Mutating an antibody Fv against a bacterial S4 domain-containing protein

The target is a bacterial S4 domain-containing protein: CMRQRSAISTVSSRETASDGATPSSTAAVIAASEALFGQGDLTALDAATLRTALDELPHATVAAGTPVVDALVATGLVSSLSEARRAIAQGGVSLDGERVEDDTAIVQGTLPGGVSVLRRGKKTLAGVFLG

The starting Fv, numbered sequentially along each chain: VH: DVQLQESGPSLVKPSQTLSLTCSVTGDSISSFNWSWIRKFPGNRLEYMGYVYDGEPPYYNPSLKSRISITRDTSKNQYYLDLNSVTTEDTATYYCANLSQGYWGQGTLVTVSA VL: DIVLTQSPATLSVTPGNSVSLSCRASQSISYLLHWYQQKSHESPRLLIKYASERLSGIPSRFRGRGRGTRFRLSINSVETEDFGMYFCQQGYDDPLTFGGGTKLEIK

In silico complex, binder last:
């Protein structure tokens, strides 16, 4: 959670530390925070703001088409492939805001800027970058 | 900084329940899995299980229903209960977040009559 | 359970020389192998995750390699602070398991 809180703090700091926080910059930070940690729309986020926030979370770079179970391990959201499959079977994993239904799901980088976000449970997020 | 600290008795009698607390600062135990690992005399490490908020816990089958791992998010603590201990449960017990690489200092628990 | 066999059990080395530690898995674990160092009276310290990824702050003299069932940790030009126990740990299947360790000691 400190890493999750740190990502929000970093985004806020960068937006306010940039040359003049404008209403649109402040709105972008609020939208990113709401999308990542609340009920907002991930697909409506500014790509640069999203990437900055994801850099402050646990994250990994994977190839397009990487299975979600492998991405869960690479980002550190789970400690094993068995844990990844168990979390998915329990309905506890979302990719880009959508619940992952089975362990055949893959990462495709569908969010602005060609990235993805994994969520486990209510509070734990990780960024996935394509490489 | 994330810190984990084990606490509890250092001496437990056979047949009793070994109960330990892990106190976590710098991160919320509502995120990531939180584990117990023990190291026996002779340097063998054994993964005991984890808790993840909102999910059933995972337990190593080797512990057979003797183990319980629970949590209290309001105190940011999680707990180990190991029932019916024997001298073979003498070990240094660690709490850990393995995926993030955080470990407590470890606490030696001796099971002795 | 996936068995990790580490060899040798003890490795005596003069500081400045290089060493290689072995970890063999009883089945393929892909790249999901991690290396820890544990010095006397300390907690395990994660050195390398996913076979070859050094954690931040780990000296470049530590290098991991391997995939499948055979993994190695190399330490180039061993320093006095490197002596201690080294464990591998698999993250492929539950229960997570550790190797029996290699003790790196001064010759």
């Amino acid at each position: 959670c400190m890493r999750q809180r740190s990502a929000i703090s970093t985004v806020s700091s960068r937006e306010t530390a940039s040359d003049g926080a404008t209403p649109s910059s402040t709105a972008a930070v609020i939208a990113a925070s709401e999308a990542l940690f609340g009920q907002g729309d991930l697909t409506a986020l500014d790509a640069a703001t999203l990437r900055t926030a994801l850099d402050e979370l646990p994250h990994a770079t994977v190839a397009a088409g990487t299975p979600v179970v492998d991405a869960l391990v690479a980002t550190g959201l789970v400690s094993s492939l068995s844990e990844a499959r168990r979390a998915i079977a329990q309905g506890g994993v979302s990719l880009d805001g959508e619940r992952v239904e089975d362990d055949t799901a893959i990462v495709q980088g569908t969010l602005p800027g060609g990235v993805s976000v994994l969520r486990r449970g209510k509070k734990t997020l990780a960024g996935v970058f394509l490489g | 900084d994330v810190q984990l600290q084990e606490s509890g008795p250092s001496l437990v009698k056979p047949s009793q329940t070994l109960s330990l607390t892990c106190s976590v600062t710098g991160d919320s135990i509502s995120s990531f899995n939180w584990s117990w690992i023990r190291k026996f005399p002779g340097n063998r490490l054994e993964y005991m299980g984890y808790v993840y908020d909102g999910e059933p816990p995972y337990y190593n089958p080797s512990l057979k229903s003797r183990i319980s791992i629970t949590r209290d998010t309001s105190k940011n603590q999680y707990y180990l209960d190991l029932n019916s201990v024997t001298t073979e449960d003498t070990a240094t017990y660690y709490c850990a977040n393995l995926s993030q690489g955080y470990w407590g200092q470890g606490t030696l628990v001796t099971v002795s009559a | 359970d996936i068995v990790l066999t580490q060899s040798p059990a003890t490795l005596s080395v003069t500081p400045g020389n290089s060493v290689s530690l072995s970890c063999r898995a009883s089945q393929s674990i892909s790249y999901l192998l991690h290396w820890y160092q544990q010095k006397s009276h300390e907690s395990p310290r994660l050195l390398i995750k996913y076979a070859s990824e050094r954690l931040s702050g780990i000296p470049s003299r530590f290098r991991g390699r391997g995939r499948g069932t055979r993994f190695r940790l190399s330490i180039n030009s061993v320093e006095t602070e490197d002596f201690g126990m080294y464990f591998c740990q698999q993250g492929y299947d539950d229960p997570l398991t550790f190797g029996g360790g290699t003790k790196l000691e001064i010759k």

All structures and outcomes here are computed predictions, and none has been measured at the bench.

The first variant changes heavy-chain phenylalanine 32 to glycine and tyrosine 52 to phenylalanine. It is predicted to be harmless but no improvement, so the start remains the running best. Gly32 keeps a backbone hydrogen bond to target Thr124 but loses the ring's packing against that residue and Pro58. Phe52 gives up hydrogen bonds to target Arg120 and Thr124 while lying against both.

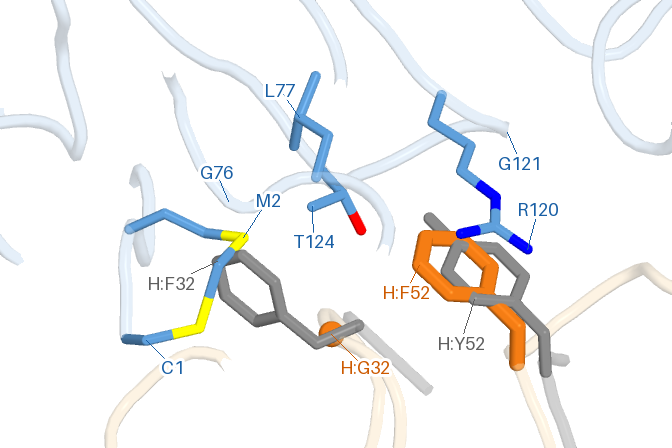
Heavy-chain phenylalanine 32 to glycine and tyrosine 52 to phenylalanine near target Arg120 and Thr124, with old side chains gray, new ones orange and target residues blue. Dashes in these pictures mark polar contacts in a single prediction; the text follows the consensus of the predictions, so the two can differ.

Pairing heavy-chain tyrosine 52 to phenylalanine with light-chain aspartate 93 to serine is predicted to be helpful, and this becomes the running best. Phe52 again rests on target Arg120 without the hydroxyl's bonds, while Ser93 loses the aspartate's hydrogen bond to target Ser82. Lost bonds do not explain a gain, though there may be less cost in stripping water from polar groups.

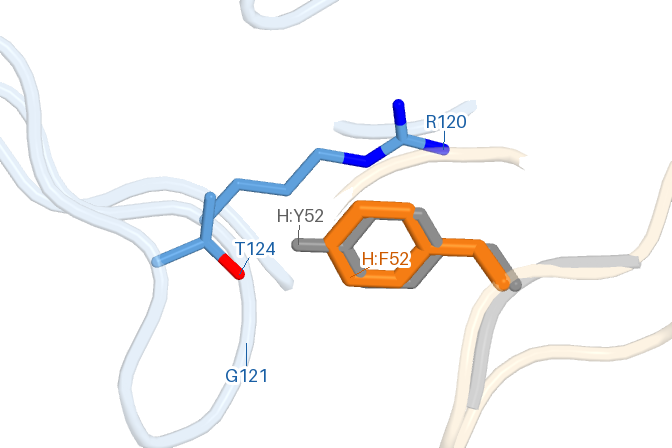
Heavy-chain tyrosine 52 to phenylalanine beside target Arg120, Gly121 and Thr124.

Next come heavy-chain asparagine 33 to serine and glutamine 100 to arginine, with light-chain serine 30 to arginine. The set is predicted to be helpful and joins the running best. Ser33 keeps a hydrogen bond to target Glu83 and trades Ser79 for Arg120, whereas Arg100 loses the glutamine's bond to target Arg3. Light-chain position 30, previously unengaged, now forms a salt bridge with target Asp70, which light-chain Tyr31 also hydrogen-bonds. Reaching this acid plausibly helps, but no mutation is tested alone.

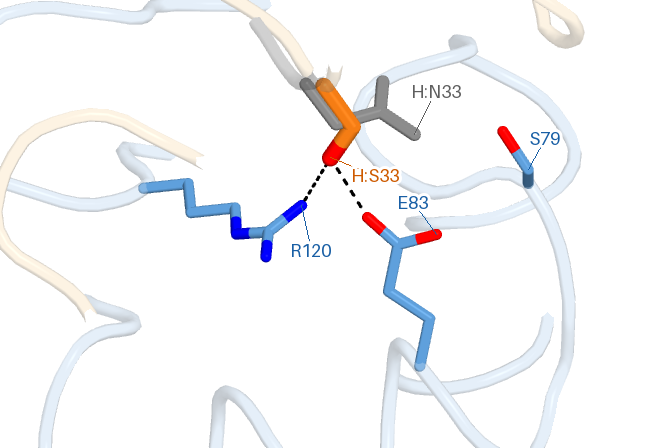
Heavy-chain asparagine 33 to serine among target Ser79, Glu83 and Arg120.

Heavy-chain phenylalanine 52 to aspartate, with light-chain arginine 30 to lysine and tyrosine 50 to valine, is predicted to be very harmful. Asp52 gains a salt bridge to target Arg120 but sits near target Glu83, where repulsion may outweigh it. Val50 loses the tyrosine's packing on target Val73 and Ala74 and its bond to the Val73 backbone. Lys30 preserves the bridge to target Asp70, making it the least likely culprit.

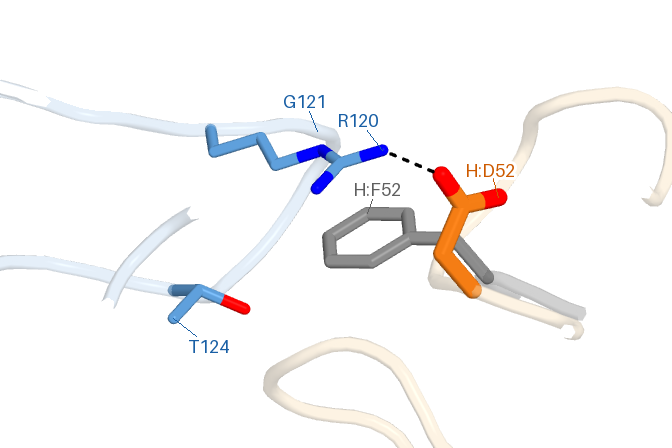
Heavy-chain phenylalanine 52 to aspartate beside target Arg120, Gly121 and Thr124.

Changing heavy-chain phenylalanine 52 to leucine and light-chain serine 93 back to aspartate is predicted to be harmful. Leu52 still meets target Arg120, and Asp93 recovers its bond to target Ser82. However, hydrogen bonds disappear between heavy-chain Ser33 and target Arg120, and between light-chain Asp94 and target Ser80. A flat ring may position the arginine better than leucine does, or the restored acid may carry the cost.

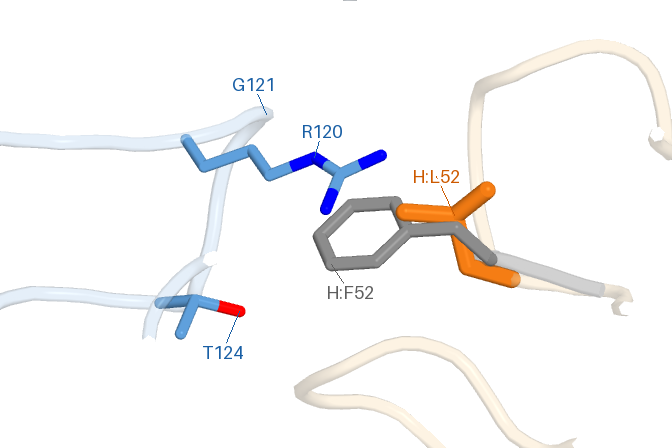
Heavy-chain phenylalanine 52 to leucine with target Arg120, Gly121 and Thr124.

A variant combining heavy-chain proline 56 to leucine with light-chain tyrosine 50 to serine and serine 93 to threonine is predicted to be neutral, and is not kept. Ser50 surrenders the ring's hold on target Val73 and Ala74, but light-chain Lys49 now bonds to the Val73 backbone. The Leu56 backbone and Thr93 turn glancing contacts into hydrogen bonds with target Gln90 and Ser82, respectively. These gains may offset the missing tyrosine.

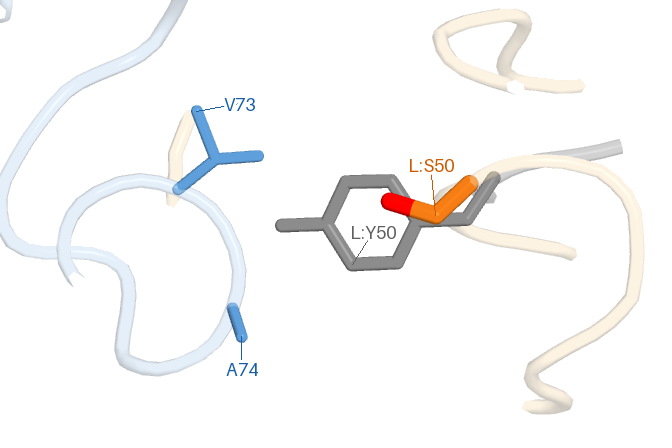
Light-chain tyrosine 50 to serine opposite target Val73 and Ala74.

Heavy-chain serine 30 to aspartate and phenylalanine 32 to valine, together with light-chain aspartate 94 to tyrosine, are predicted to be harmful. Asp30 turns a hydrogen bond with target Lys123 into a salt bridge. Val32, though, leaves the patch of target Pro58, Gly76, Leu77 and Thr124 that the ring covers in the running best. Tyr94 engages target Glu83 at the expense of Ser80 and Arg86. Since glycine at heavy-chain 32 is tolerated in an earlier background, lost packing may not be the whole explanation.

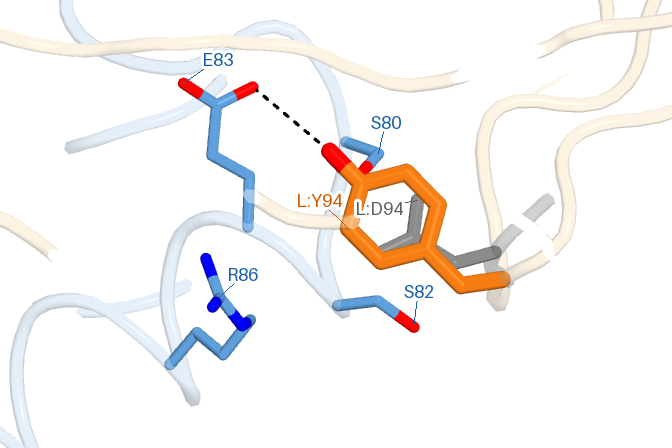
Light-chain aspartate 94 to tyrosine near target Ser80, Ser82, Glu83 and Arg86.

Light-chain tyrosine 31 to lysine and serine 93 to asparagine are together predicted to be harmless, leaving the running best unchanged. Lys31 drops the hydrogen bond to target Asp70 and forms no salt bridge, a reminder that a complementary charge also needs suitable geometry. Asn93 bonds to target Ser82, while light-chain Tyr92 loses its backbone bond to the same residue.

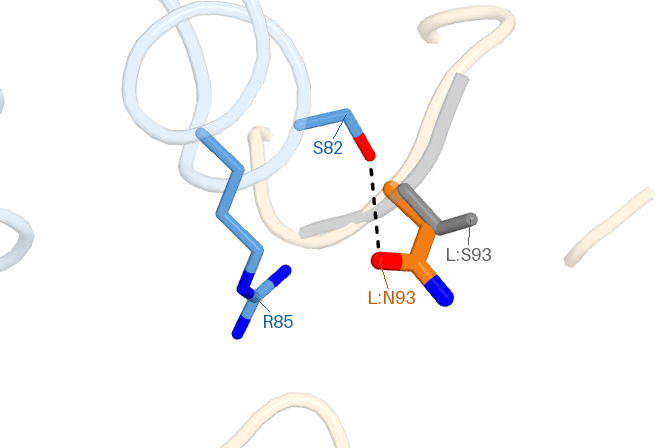
Light-chain serine 93 to asparagine beside target Ser82 and Arg85.

With heavy-chain serine 30 to aspartate and leucine 98 to methionine, plus light-chain aspartate 94 to alanine, the predicted effect is neutral and nothing is carried forward. Ala94 retains only the backbone bond to target Ser82, losing the bond to Ser80 and the bridge to Arg86. Asp30 again pairs with target Lys123, and Met98, like the leucine, only grazes target Ser79. Either the new salt bridge compensates, or light-chain Asp94 matters less than its contacts suggest.

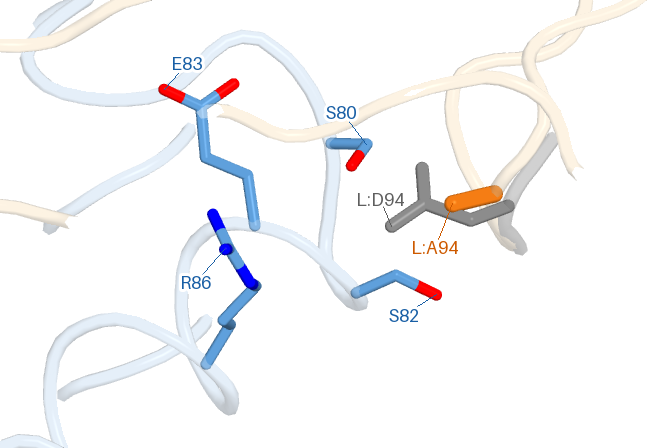
Light-chain aspartate 94 to alanine with target Ser80, Ser82, Glu83 and Arg86.

Mutating heavy-chain tyrosine 50 to proline and light-chain leucine 96 to valine is predicted to be harmful. The tyrosine lies against target Glu83 and hydrogen-bonds Arg86; proline does neither and could also distort the local backbone. Light-chain position 96 hardly reaches the target with either side chain, so the proline is the likelier cause, although light-chain Asp94 also loses its bond to target Ser80.

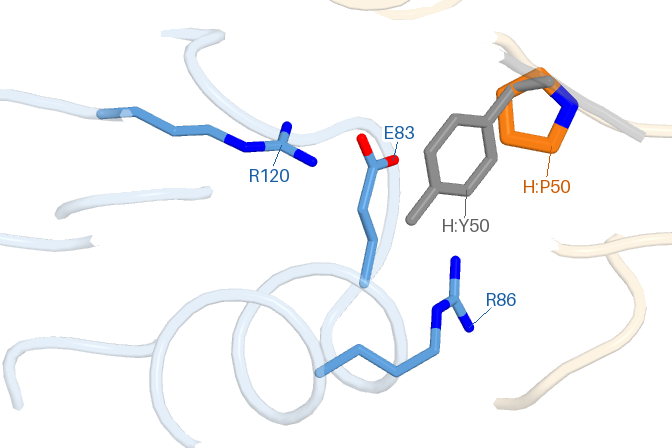
Heavy-chain tyrosine 50 to proline near target Glu83, Arg86 and Arg120.

Heavy-chain serine 99 to lysine comes with light-chain leucine 32 to tryptophan and aspartate 94 to glutamine. The combination is predicted to be very harmful, and the modelled complex is too uncertain to read new contacts from. In the running best, Ser99 fits against target Gly76 and Ser79, Leu32 against Val73 and Leu81, and Asp94 pairs with Arg86. Larger side chains may crowd these sites, but that is conjecture.

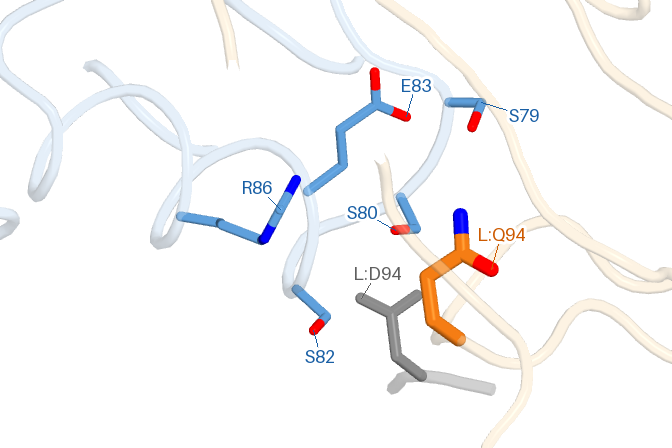
Light-chain aspartate 94 to glutamine with target Ser80, Ser82 and Arg86.

Heavy-chain serine 31 to histidine with light-chain aspartate 94 to lysine is predicted to do great harm. His31 leans on target Lys123 instead of Thr124. Lys94 keeps contact with target Ser82 but puts a positive charge beside Arg86, the aspartate's former partner, and heavy-chain Tyr58 no longer rests on that arginine. Given that the alanine variant is tolerated, repulsion seems a better explanation than loss of the bridge alone.

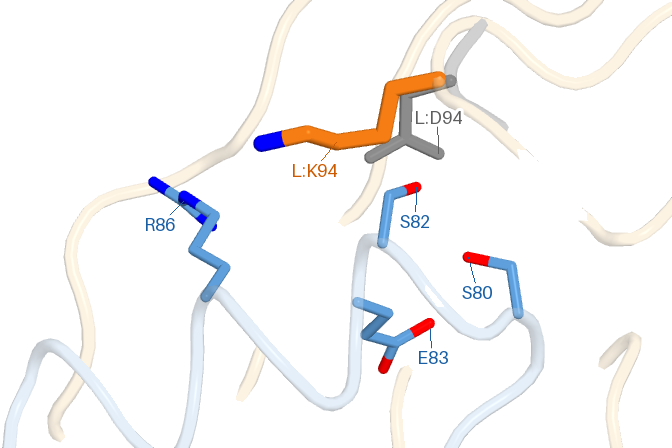
Light-chain aspartate 94 to lysine among target Ser80, Ser82, Glu83 and Arg86.

Taking heavy-chain tyrosine 50 to histidine and phenylalanine 52 to aspartate is predicted to be severely harmful. His50 stays against target Glu83 but loses the hydrogen bond to Arg86. Asp52 once more bridges to target Arg120 while approaching Glu83. Both variants with this aspartate fare very poorly, suggesting that the neighbouring acid matters more than the new ion pair.

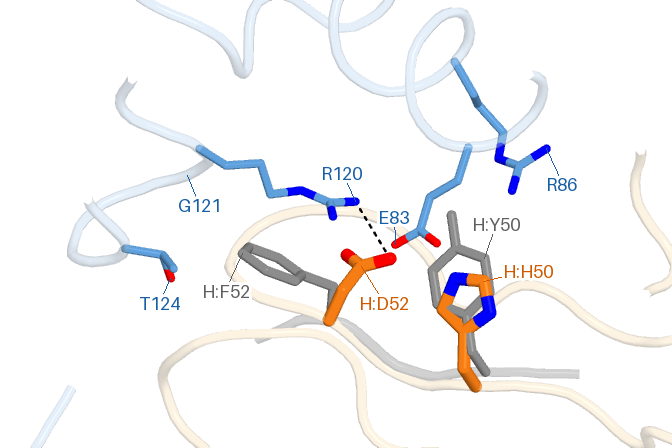
Heavy-chain phenylalanine 52 to aspartate and tyrosine 50 to histidine near target Glu83, Arg86 and Arg120.

Heavy-chain serine 30 to glutamine and serine 99 to tyrosine, with light-chain tyrosine 50 to tryptophan, are predicted to be harmful. Gln30 loses the hydrogen bond to target Lys123. Tyr99 still touches target Gly76 but no longer bonds to it or to Ser79, and Trp50 covers target Val73 and Ala74 without the bond to the Val73 backbone. Added bulk apparently fails to repay the lost polar contacts.

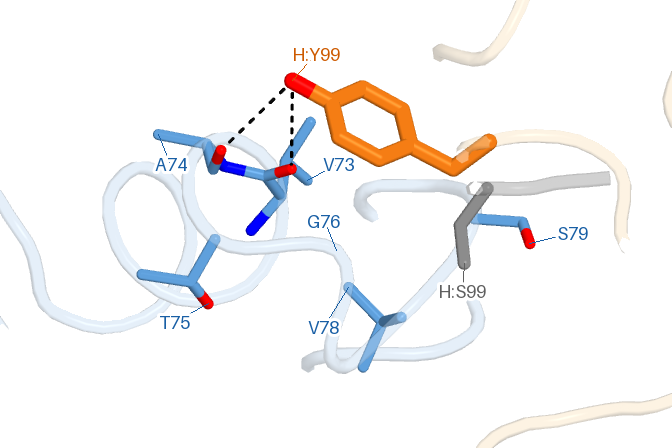
Heavy-chain serine 99 to tyrosine beside target Gly76, Val78 and Ser79.

The best design overall is the third variant, predicted to be far better than the start. It carries heavy-chain Ser33, Phe52 and Arg100 with light-chain Arg30 and Ser93.

Its sequence is: VH: DVQLQESGPSLVKPSQTLSLTCSVTGDSISSFSWSWIRKFPGNRLEYMGYVFDGEPPYYNPSLKSRISITRDTSKNQYYLDLNSVTTEDTATYYCANLSRGYWGQGTLVTVSA VL: DIVLTQSPATLSVTPGNSVSLSCRASQSIRYLLHWYQQKSHESPRLLIKYASERLSGIPSRFRGRGRGTRFRLSINSVETEDFGMYFCQQGYSDPLTFGGGTKLEIK

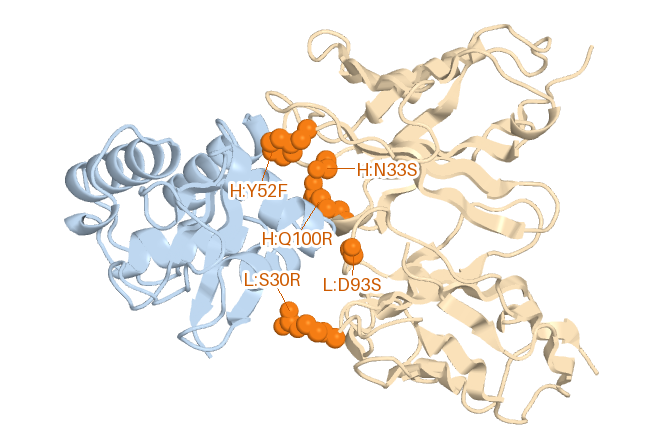
The whole final complex, with the target pale blue, the binder pale orange and side chains that differ from the start as orange spheres.

The predictions favor a binder that respects the target's mixed charges at Glu83, Arg86 and Arg120. On the heavy chain, that means a small hydrogen-bonding Ser33 and aromatic Tyr50 and Phe52, supported by Glu55 and Tyr58. Heavy-chain Phe32 covers the patch around target Pro58, and a small Ser99 fits against target Gly76 and Ser79. On the light chain, they favor a positive residue at 30 for target Asp70, Leu32 and Tyr50 on the nonpolar surface around target Val73, and a neutral polar residue at 93. The backbone of light-chain residues 91, 92 and 94 holds target Leu81 and Ser82, and Asp94 complements target Arg86, though it may be dispensable.

The predictions argue against an acid at heavy-chain 52, a base at light-chain 94, loss of heavy-chain Tyr50, and bulk at heavy-chain 99. Because the mutations come in groups, each of these preferences remains an inference.